Mutating a minibinder against a response regulator domain

The surface this binder covers is mostly hydrophobic: one face of a helix, the start of a neighbouring helix, and the loops beside them, with charged side chains around the rim. It belongs to a response regulatory domain-containing protein from Intrasporangiaceae. Every structure and binding effect described here comes from computation rather than measurement.

Target: MVRILIVDDVQIMRIGLASLLSLEPDLHVCGAAASGEQGLTVARQTRPDVVLMDIRMPGLDGVEATRRIVRELPRTRVVVLTGEPSQESRLAALEAGAADYVVKDAVPATVLEAVRRAWDGRATDGPD

Starting binder, 64 residues: SLEKLLELIKAVPMDEKQVDDLGKLIKFLKGYFYPRMPGSKEVDEFFKKLEEHYERSKAEVEAQ

Co-folded model of the target and the binder:
């Protein structure tokens, strides 16, 4: 069971992603947060396997939130999910330690595969 | 259920950013449900109602 935290300031996206991911038998949404700051707080509390992180949020941006999560929670993977992709944001996300970078209008298989690949890398390194 | 998901979405106050992401979410949900439940009346009715909500919300935001 892959435990997922959703971090996105748009309520529509949190509701929709949580509903869809919950339909997959191997996935569990363990939390949702509306900001980078709240995302850090919830990640510390729930210790998710994967964080779906939006970059463009008011306050602490998703790149900086990604960097802090990767440093503080070494067993947690971050998959960036963005509606406004750019080469600059992709490079920044990867430099911050994101495991993957996915566009919000990608097909669902792409998002599901990114989540599963991010976790699968952890699973081969130790006990599940 | 799809009925509960529609209720949750319709309860969200709609601004430009919410409307933009709802458009993306609709495409995403279609990519999930249509291949898995082809010909489902429940799925068809869900998207009919969701797209009506999207277009109405989009028009209201643009009229501002």
């Amino acid at each position: 069971m892959v435990r997922i935290l959703i971090v996105d300031d748009v309520q529509i996206m949190r509701i929709g992603l949580a509903s869809l991911l919950s339909l997959e038998p191997d996935l569990h949404v363990c939390g949702a947060a509306a900001s980078g700051e709240q995302g850090l707080t919830v990640a510390r509390q729930t210790r998710p396997d994967v964080v779906l992180m939006d970059i463009r949020m008011p306050g602490l941006d998703g790149v900086e939130a990604t960097r802090r999560i990767v440093r503080e929670l070494p067993r947690t993977r971050v998959v960036v999910l963005t509606g406004e992709p750019s080469q600059e944001s992709r490079l920044a996300a990867l430099e911050a330690g994101a495991a993957d970078y996915v566009v919000k209008d990608a097909v669902p298989a792409t998002v599901l595969e990114a989540v599963r690949r991010a976790w699968d890398g952890r699973a081969t390194d130790g006990p599940d | 259920s799809l009925e509960k998901l529609l209720e949750l979405i319709k309860a969200v106050p709609m601004d430009e950013k919410q409307v933009d992401d709802l458009g993306k979410l609709i495409k995403f949900l279609k990519g999930y449900f249509y291949p898995r439940m082809p010909g489902s009346k429940e799925v068809d009715e869900f998207f009919k109602k969701l797209e009506e909500h999207y277009e109405r919300s989009k028009a209201e935001v643009e009229a501002q």

The main target helix presents Q11, I12, M13, I15, G16, L17, S19, L20 and L23. Target D9 and V10 lie at one end and E24 at the other, while K104, A106, V107, P108, V111 and L112 run alongside. The binder meets this surface with its first helix, a connecting loop and its second helix. Each candidate is made from the best design so far, called the reference, and compared with it.

Q: What happens when the binder takes I9→P and Y32→F together?

A: The modelled interaction gets much weaker. In the reference, binder I9 rests on target I12, while Y32 lies against target L20, L23, E24 and P108 and hydrogen bonds to E24. The candidate cannot be placed on the target with confidence. Proline may disrupt the first helix, and phenylalanine lacks tyrosine's hydroxyl, but either could be responsible.

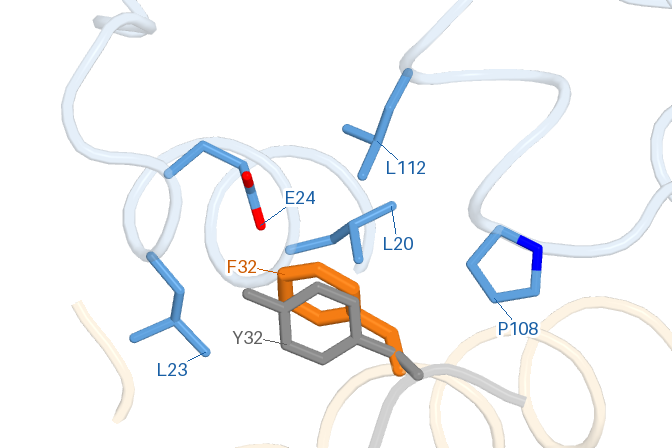
Binder Y32→F near target L20, L23, E24 and P108, with the old side chain gray, the new one orange and target residues blue. These views use one predicted model apiece and draw its polar contacts as dashes; the text goes by what most predictions agree on, which may be fewer bonds.

Q: How about V12→F with Y32→I?

A: This pair greatly weakens the modelled interaction. Binder V12, in the loop, normally touches target Q11 and I12. Phenylalanine adds bulk there, while isoleucine gives up the ring and hydroxyl at position 32. Again no reliable binding arrangement emerges, so there are no new contacts to interpret.

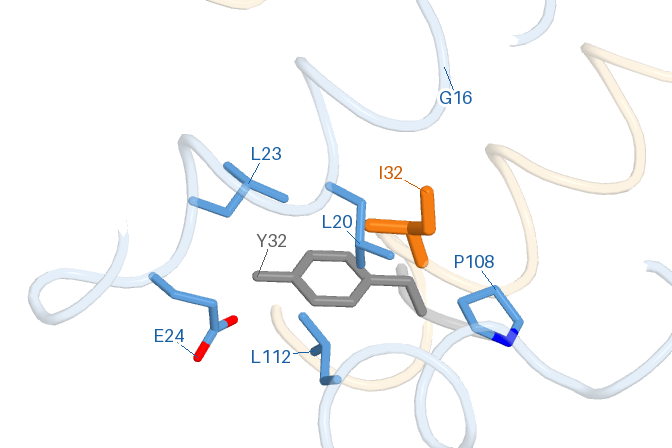
Binder Y32→I with target G16, L20, L23, E24, P108 and L112.

Q: What do Q18→S and F28→I do?

A: The modelled interaction stays about the same, and the reference is kept. Binder Q18 lies on target I12 and hydrogen bonds to its backbone, whereas serine only grazes V10 and I12. Binder F28 nestles among target L17, L20, V107, P108 and V111; isoleucine meets K104 and P108 instead. Binder Y32 picks up target L112, which may compensate a little, but the contacts do not really explain why these losses cost so little.

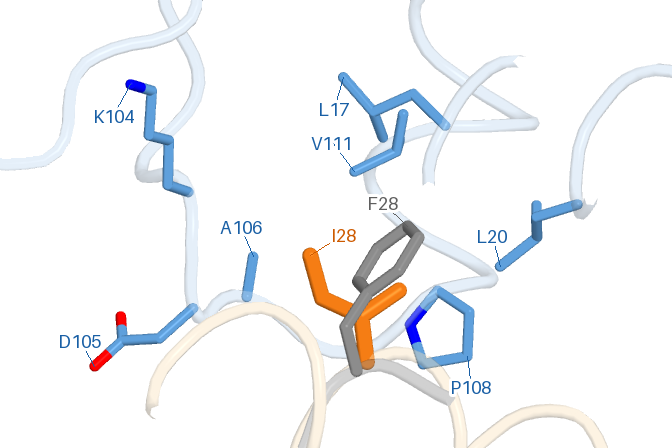
Binder F28→I among target L17, L20, K104, P108 and V111.

Q: And Q18→E with K27→P?

A: The modelled interaction gets stronger. Binder E18 lies against target V10, Q11 and I12, and hydrogen bonds to the backbone of Q11 as well as I12. This is where the target helix begins, and exposed backbone NH groups at a helix start generally welcome a negative charge. Binder position 27 has no lasting target contact as either lysine or proline. Glutamate offers the clearer explanation, but proline could alter the second helix, so neither gets sole credit. Both mutations enter the new reference.

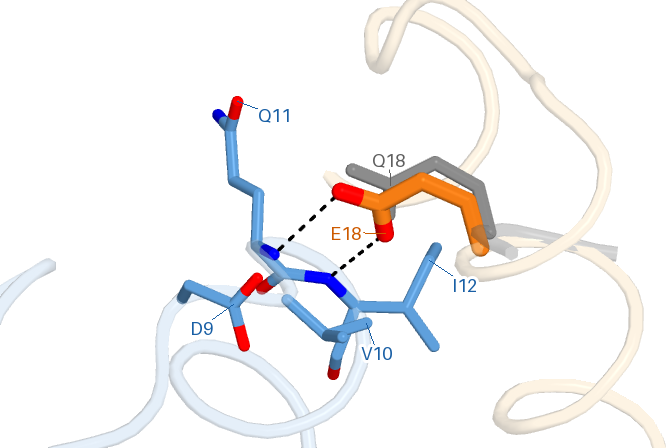
Binder Q18→E beside target D9, V10, Q11 and I12.

Q: What follows from P13→S and E18→S?

A: A much weaker modelled interaction. Binder P13 only brushes target Q11, and serine there makes no consistent contact. S18 loses glutamate's backbone hydrogen bonds and just skims target V10 and I12. It is probably too short to do the same job, though losing proline may also loosen the binder's loop.

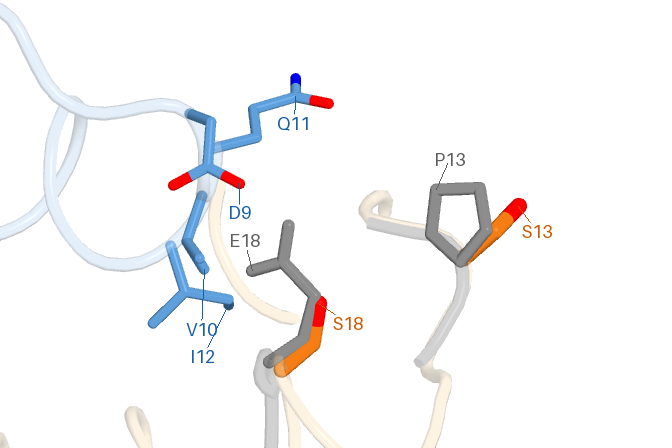
Binder E18→S and P13→S near target D9, V10, Q11 and I12.

Q: What does E18→I do on its own?

A: It makes the modelled interaction much weaker. Isoleucine's side chain cannot hydrogen bond to the backbone of target Q11 and I12, and it hardly reaches V10 and I12. Binder V12 and M14 also lose target I12, and the salt bridge between binder D21 and target K104 disappears. This single mutation suggests that glutamate helps seat the whole region.

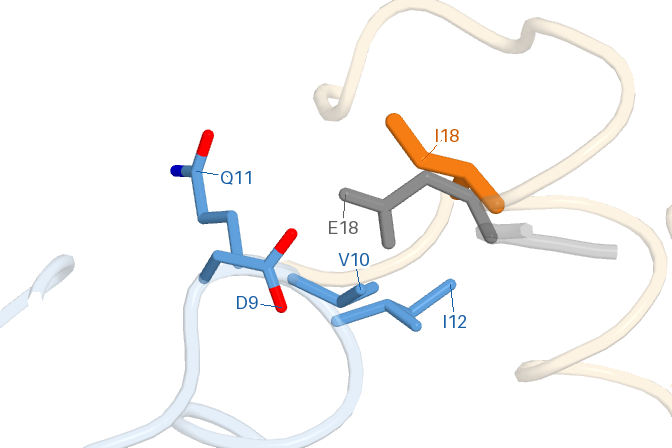
Binder E18→I next to target D9, V10, Q11 and I12.

Q: How does F28→Y fare?

A: The modelled interaction weakens sharply. Tyrosine touches target A106 and V111 but loses phenylalanine's contacts with L17, L20, V107 and P108. The only chemical difference is a hydroxyl, which is plausibly awkward to accommodate in such a nonpolar patch.

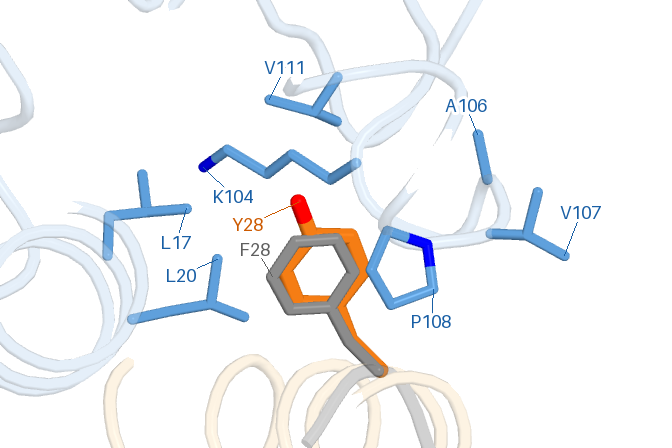
Binder F28→Y among target L17, L20, A106, V107, P108 and V111.

Q: What is the effect of L25→V?

A: The modelled interaction is far weaker. Binder L25 covers target I12 and G16, while valine touches I12 and M13. Glycine has no side chain and leaves a hollow in the target helix, which leucine seems long enough to fill and valine does not. Valine is also less comfortable in a helix.

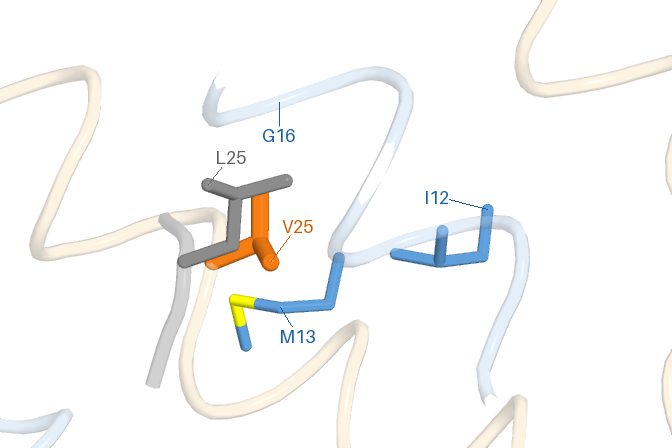
Binder L25→V opposite target I12, M13 and G16.

Q: What about Y32→H?

A: Histidine gives a much weaker modelled interaction. It keeps target L20, L23 and P108 but loses E24, hydrogen bond included. Binder R36 forms a salt bridge with E24 and binder F28 reaches target A106, without making up the difference. The smaller, more polar ring probably spans this site less well.

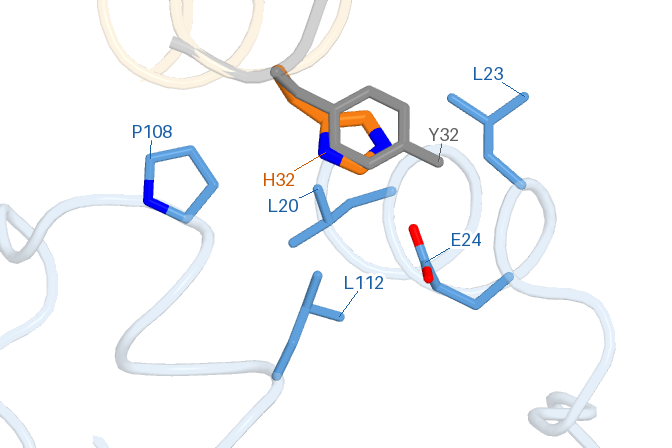
Binder Y32→H with target L20, L23, E24, P108 and L112.

Q: What comes of pairing E18→V with Y32→R?

A: The modelled interaction becomes much weaker, and the binder's placement is uncertain. Valine cannot supply glutamate's hydrogen bonds to target Q11 and I12. Arginine might in principle pair with target E24, but it brings charge to the leucines that tyrosine covers. Their separate effects are unknown.

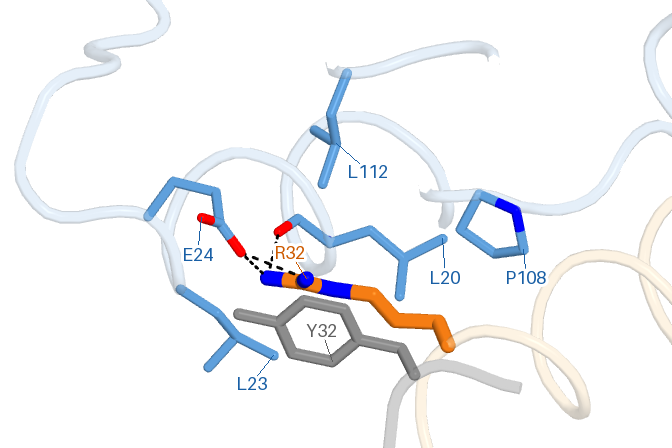
Binder Y32→R near target L20, L23, E24, P108 and L112.

Q: How does the binder respond to L22→R?

A: Its modelled interaction weakens greatly. Arginine touches target I12, as leucine does, but the neighbours suffer. Binder M14 loses I12, K17 loses target V10, and E18 loses its hydrogen bond to the Q11 backbone. A long, charged side chain seems to unsettle the hydrophobic cluster around target I12.

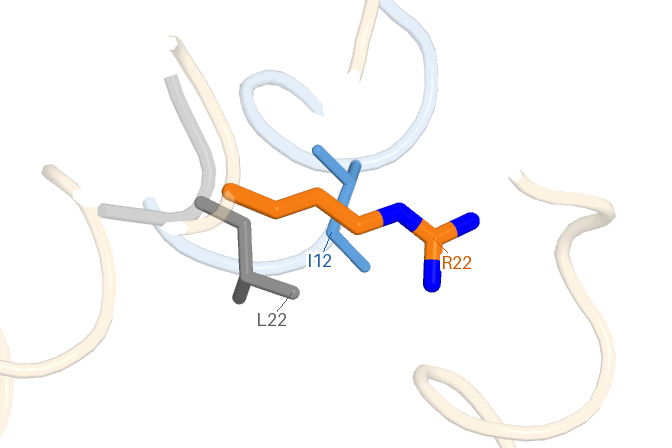
Binder L22→R beside target I12.

Q: What if two charges trade places, with K17→E and E18→K?

A: The result is a far weaker modelled interaction. Binder K17 forms a salt bridge with target D9, touches V10 and hydrogen bonds to the R56 backbone; E17 holds none of these. K18 only grazes target Q11 and I12. Binder I9 also loses target I12, and new contacts at the far end, binder F33 with L20 and R36 with E24, do not compensate. Net charge is unchanged, so placement appears to matter: the swap offers an acid to an aspartate and a base to a helix start.

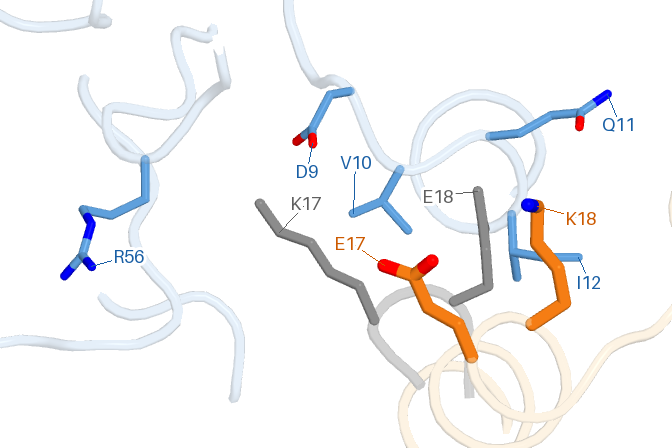
Binder K17→E and E18→K with target D9, V10, Q11, I12 and R56.

Q: What does V12→L do in the loop?

A: It leaves the modelled interaction much weaker. Leucine keeps target Q11 and I12 and adds I15, while binder M14 loses I12. The larger side chain may displace its loop neighbour, though the contacts alone hardly account for so large an effect.

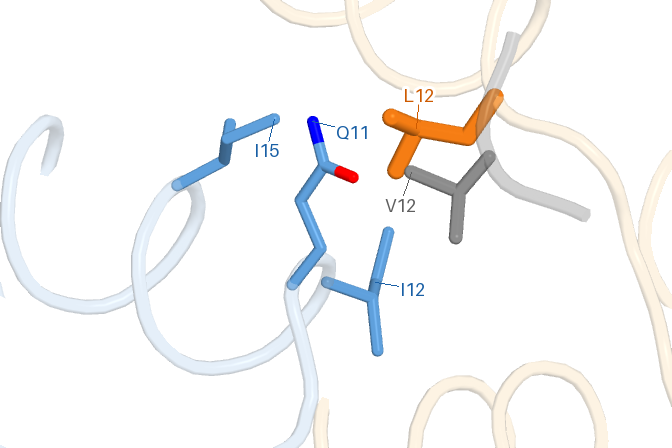
Binder V12→L near target Q11, I12 and I15.

Q: How does D21→Y turn out?

A: The modelled interaction strengthens. Binder D21 touches target V10 and M13 and forms a salt bridge with K104, but it also sits close to the like-charged target D8. Tyrosine gives up the bridge and lies against V10, M13 and K104. Removing the repulsion and laying a ring over nonpolar atoms apparently outweigh the lost ion pair. This candidate becomes the reference, carrying E18, Y21 and P27.

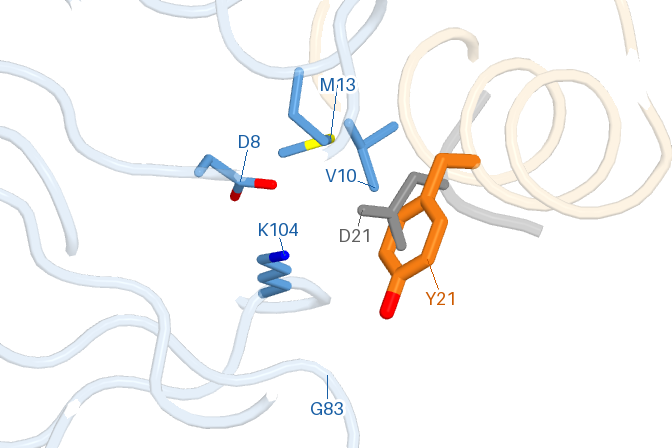
Binder D21→Y among target D8, V10, M13, G83 and K104.

Q: What happens with I9→L and Y32→Q?

A: The modelled interaction gets weaker. Binder position 9 shifts from target I12 to I15. Glutamine keeps the hydrogen bond to target E24 and still meets L20, L23 and P108, but loses the packing against E24 and L112 that tyrosine has in this reference. Binder R36 gains target L23 and a salt bridge with E24. The hydrogen bond may be only part of tyrosine's value, although the mutation at position 9 could also explain the decline.

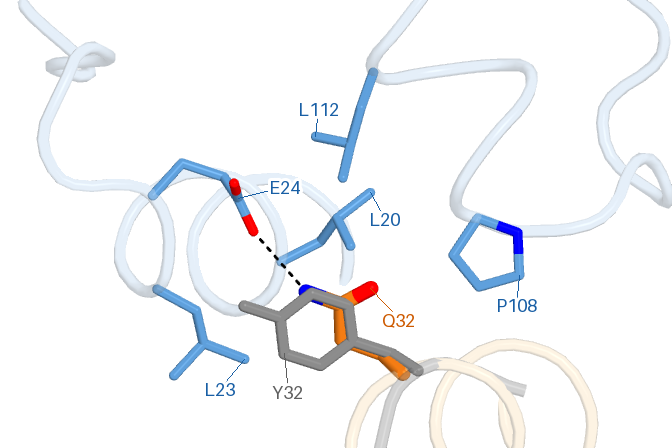
Binder Y32→Q with target L20, L23, E24, P108 and L112.

Q: What about L5→Y and L8→W in the first helix?

A: Together they weaken the modelled interaction considerably. The rings meet the same partners as the leucines, target S19 and I15 respectively. Elsewhere, binder I9 gains target I15 and L29 gains L20, but Y21 loses K104 and F28 loses V107. The added bulk may shift the binder without finding new surface of its own.

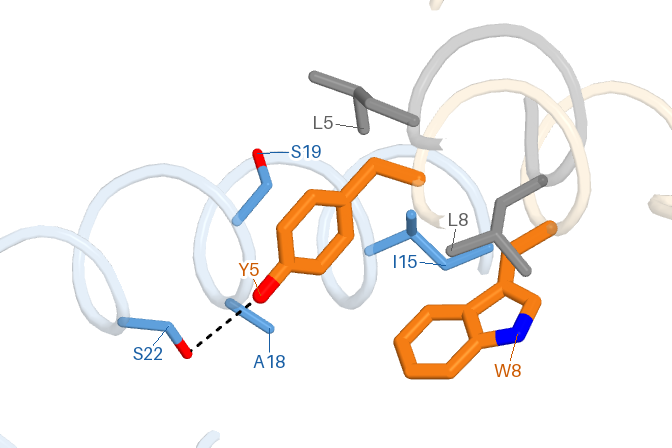
Binder L5→Y and L8→W facing target I15, A18, S19 and S22.

Q: How does F28→Y behave now that Y21 is present?

A: The modelled interaction is weaker, though the drop is smaller than before. Tyrosine retains target L20, A106, V107, P108 and V111, losing only L17. That contact goes in both backgrounds, consistent with the hydroxyl keeping the ring from settling fully into the patch.

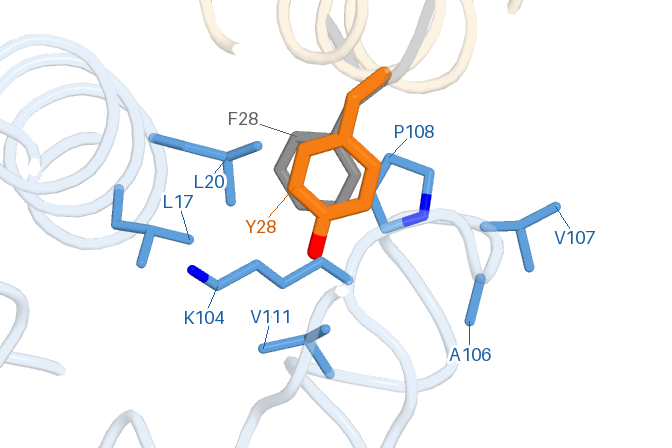
Binder F28→Y in the Y21 background, with target L17, L20, A106, V107, P108 and V111.

The best design overall carries Q18→E, D21→Y and K27→P. Its modelled interaction is stronger than the starting binder's, and its interface is predicted with confidence.

Final binder: SLEKLLELIKAVPMDEKEVDYLGKLIPFLKGYFYPRMPGSKEVDEFFKKLEEHYERSKAEVEAQ

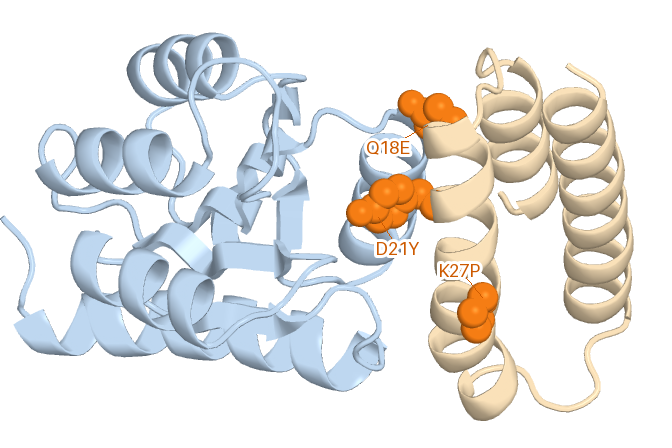
The final complex, with the target pale blue, the binder pale orange and the side chains that differ from the start as orange spheres.

What does this target want from a binder? Near the start of its main helix, the predictions favor glutamate at binder position 18 to hydrogen bond with the backbone, and tyrosine at 21 to cover target V10, M13 and K104 without placing an acid near D8. Lysine at 17 suits target D9, though it is changed only as part of a pair. Around target I12 and G16, they favor a close-fitting hydrophobic set: binder V12, L22 and L25, supported by I9 and M14.

Farther along, the predictions favor phenylalanine over tyrosine at binder position 28, with isoleucine tolerated in one double mutant. At 32 they favor tyrosine, which both covers target L20, L23 and P108 and hydrogen bonds to E24. Binder P27 is carried along with no demonstrated benefit of its own.

The changes they argue against are extra bulk at binder position 12 or at 5 and 8 together, a shorter side chain at 25, arginine at 22, a hydrophobic replacement at 18, and swapping the charges at 17 and 18.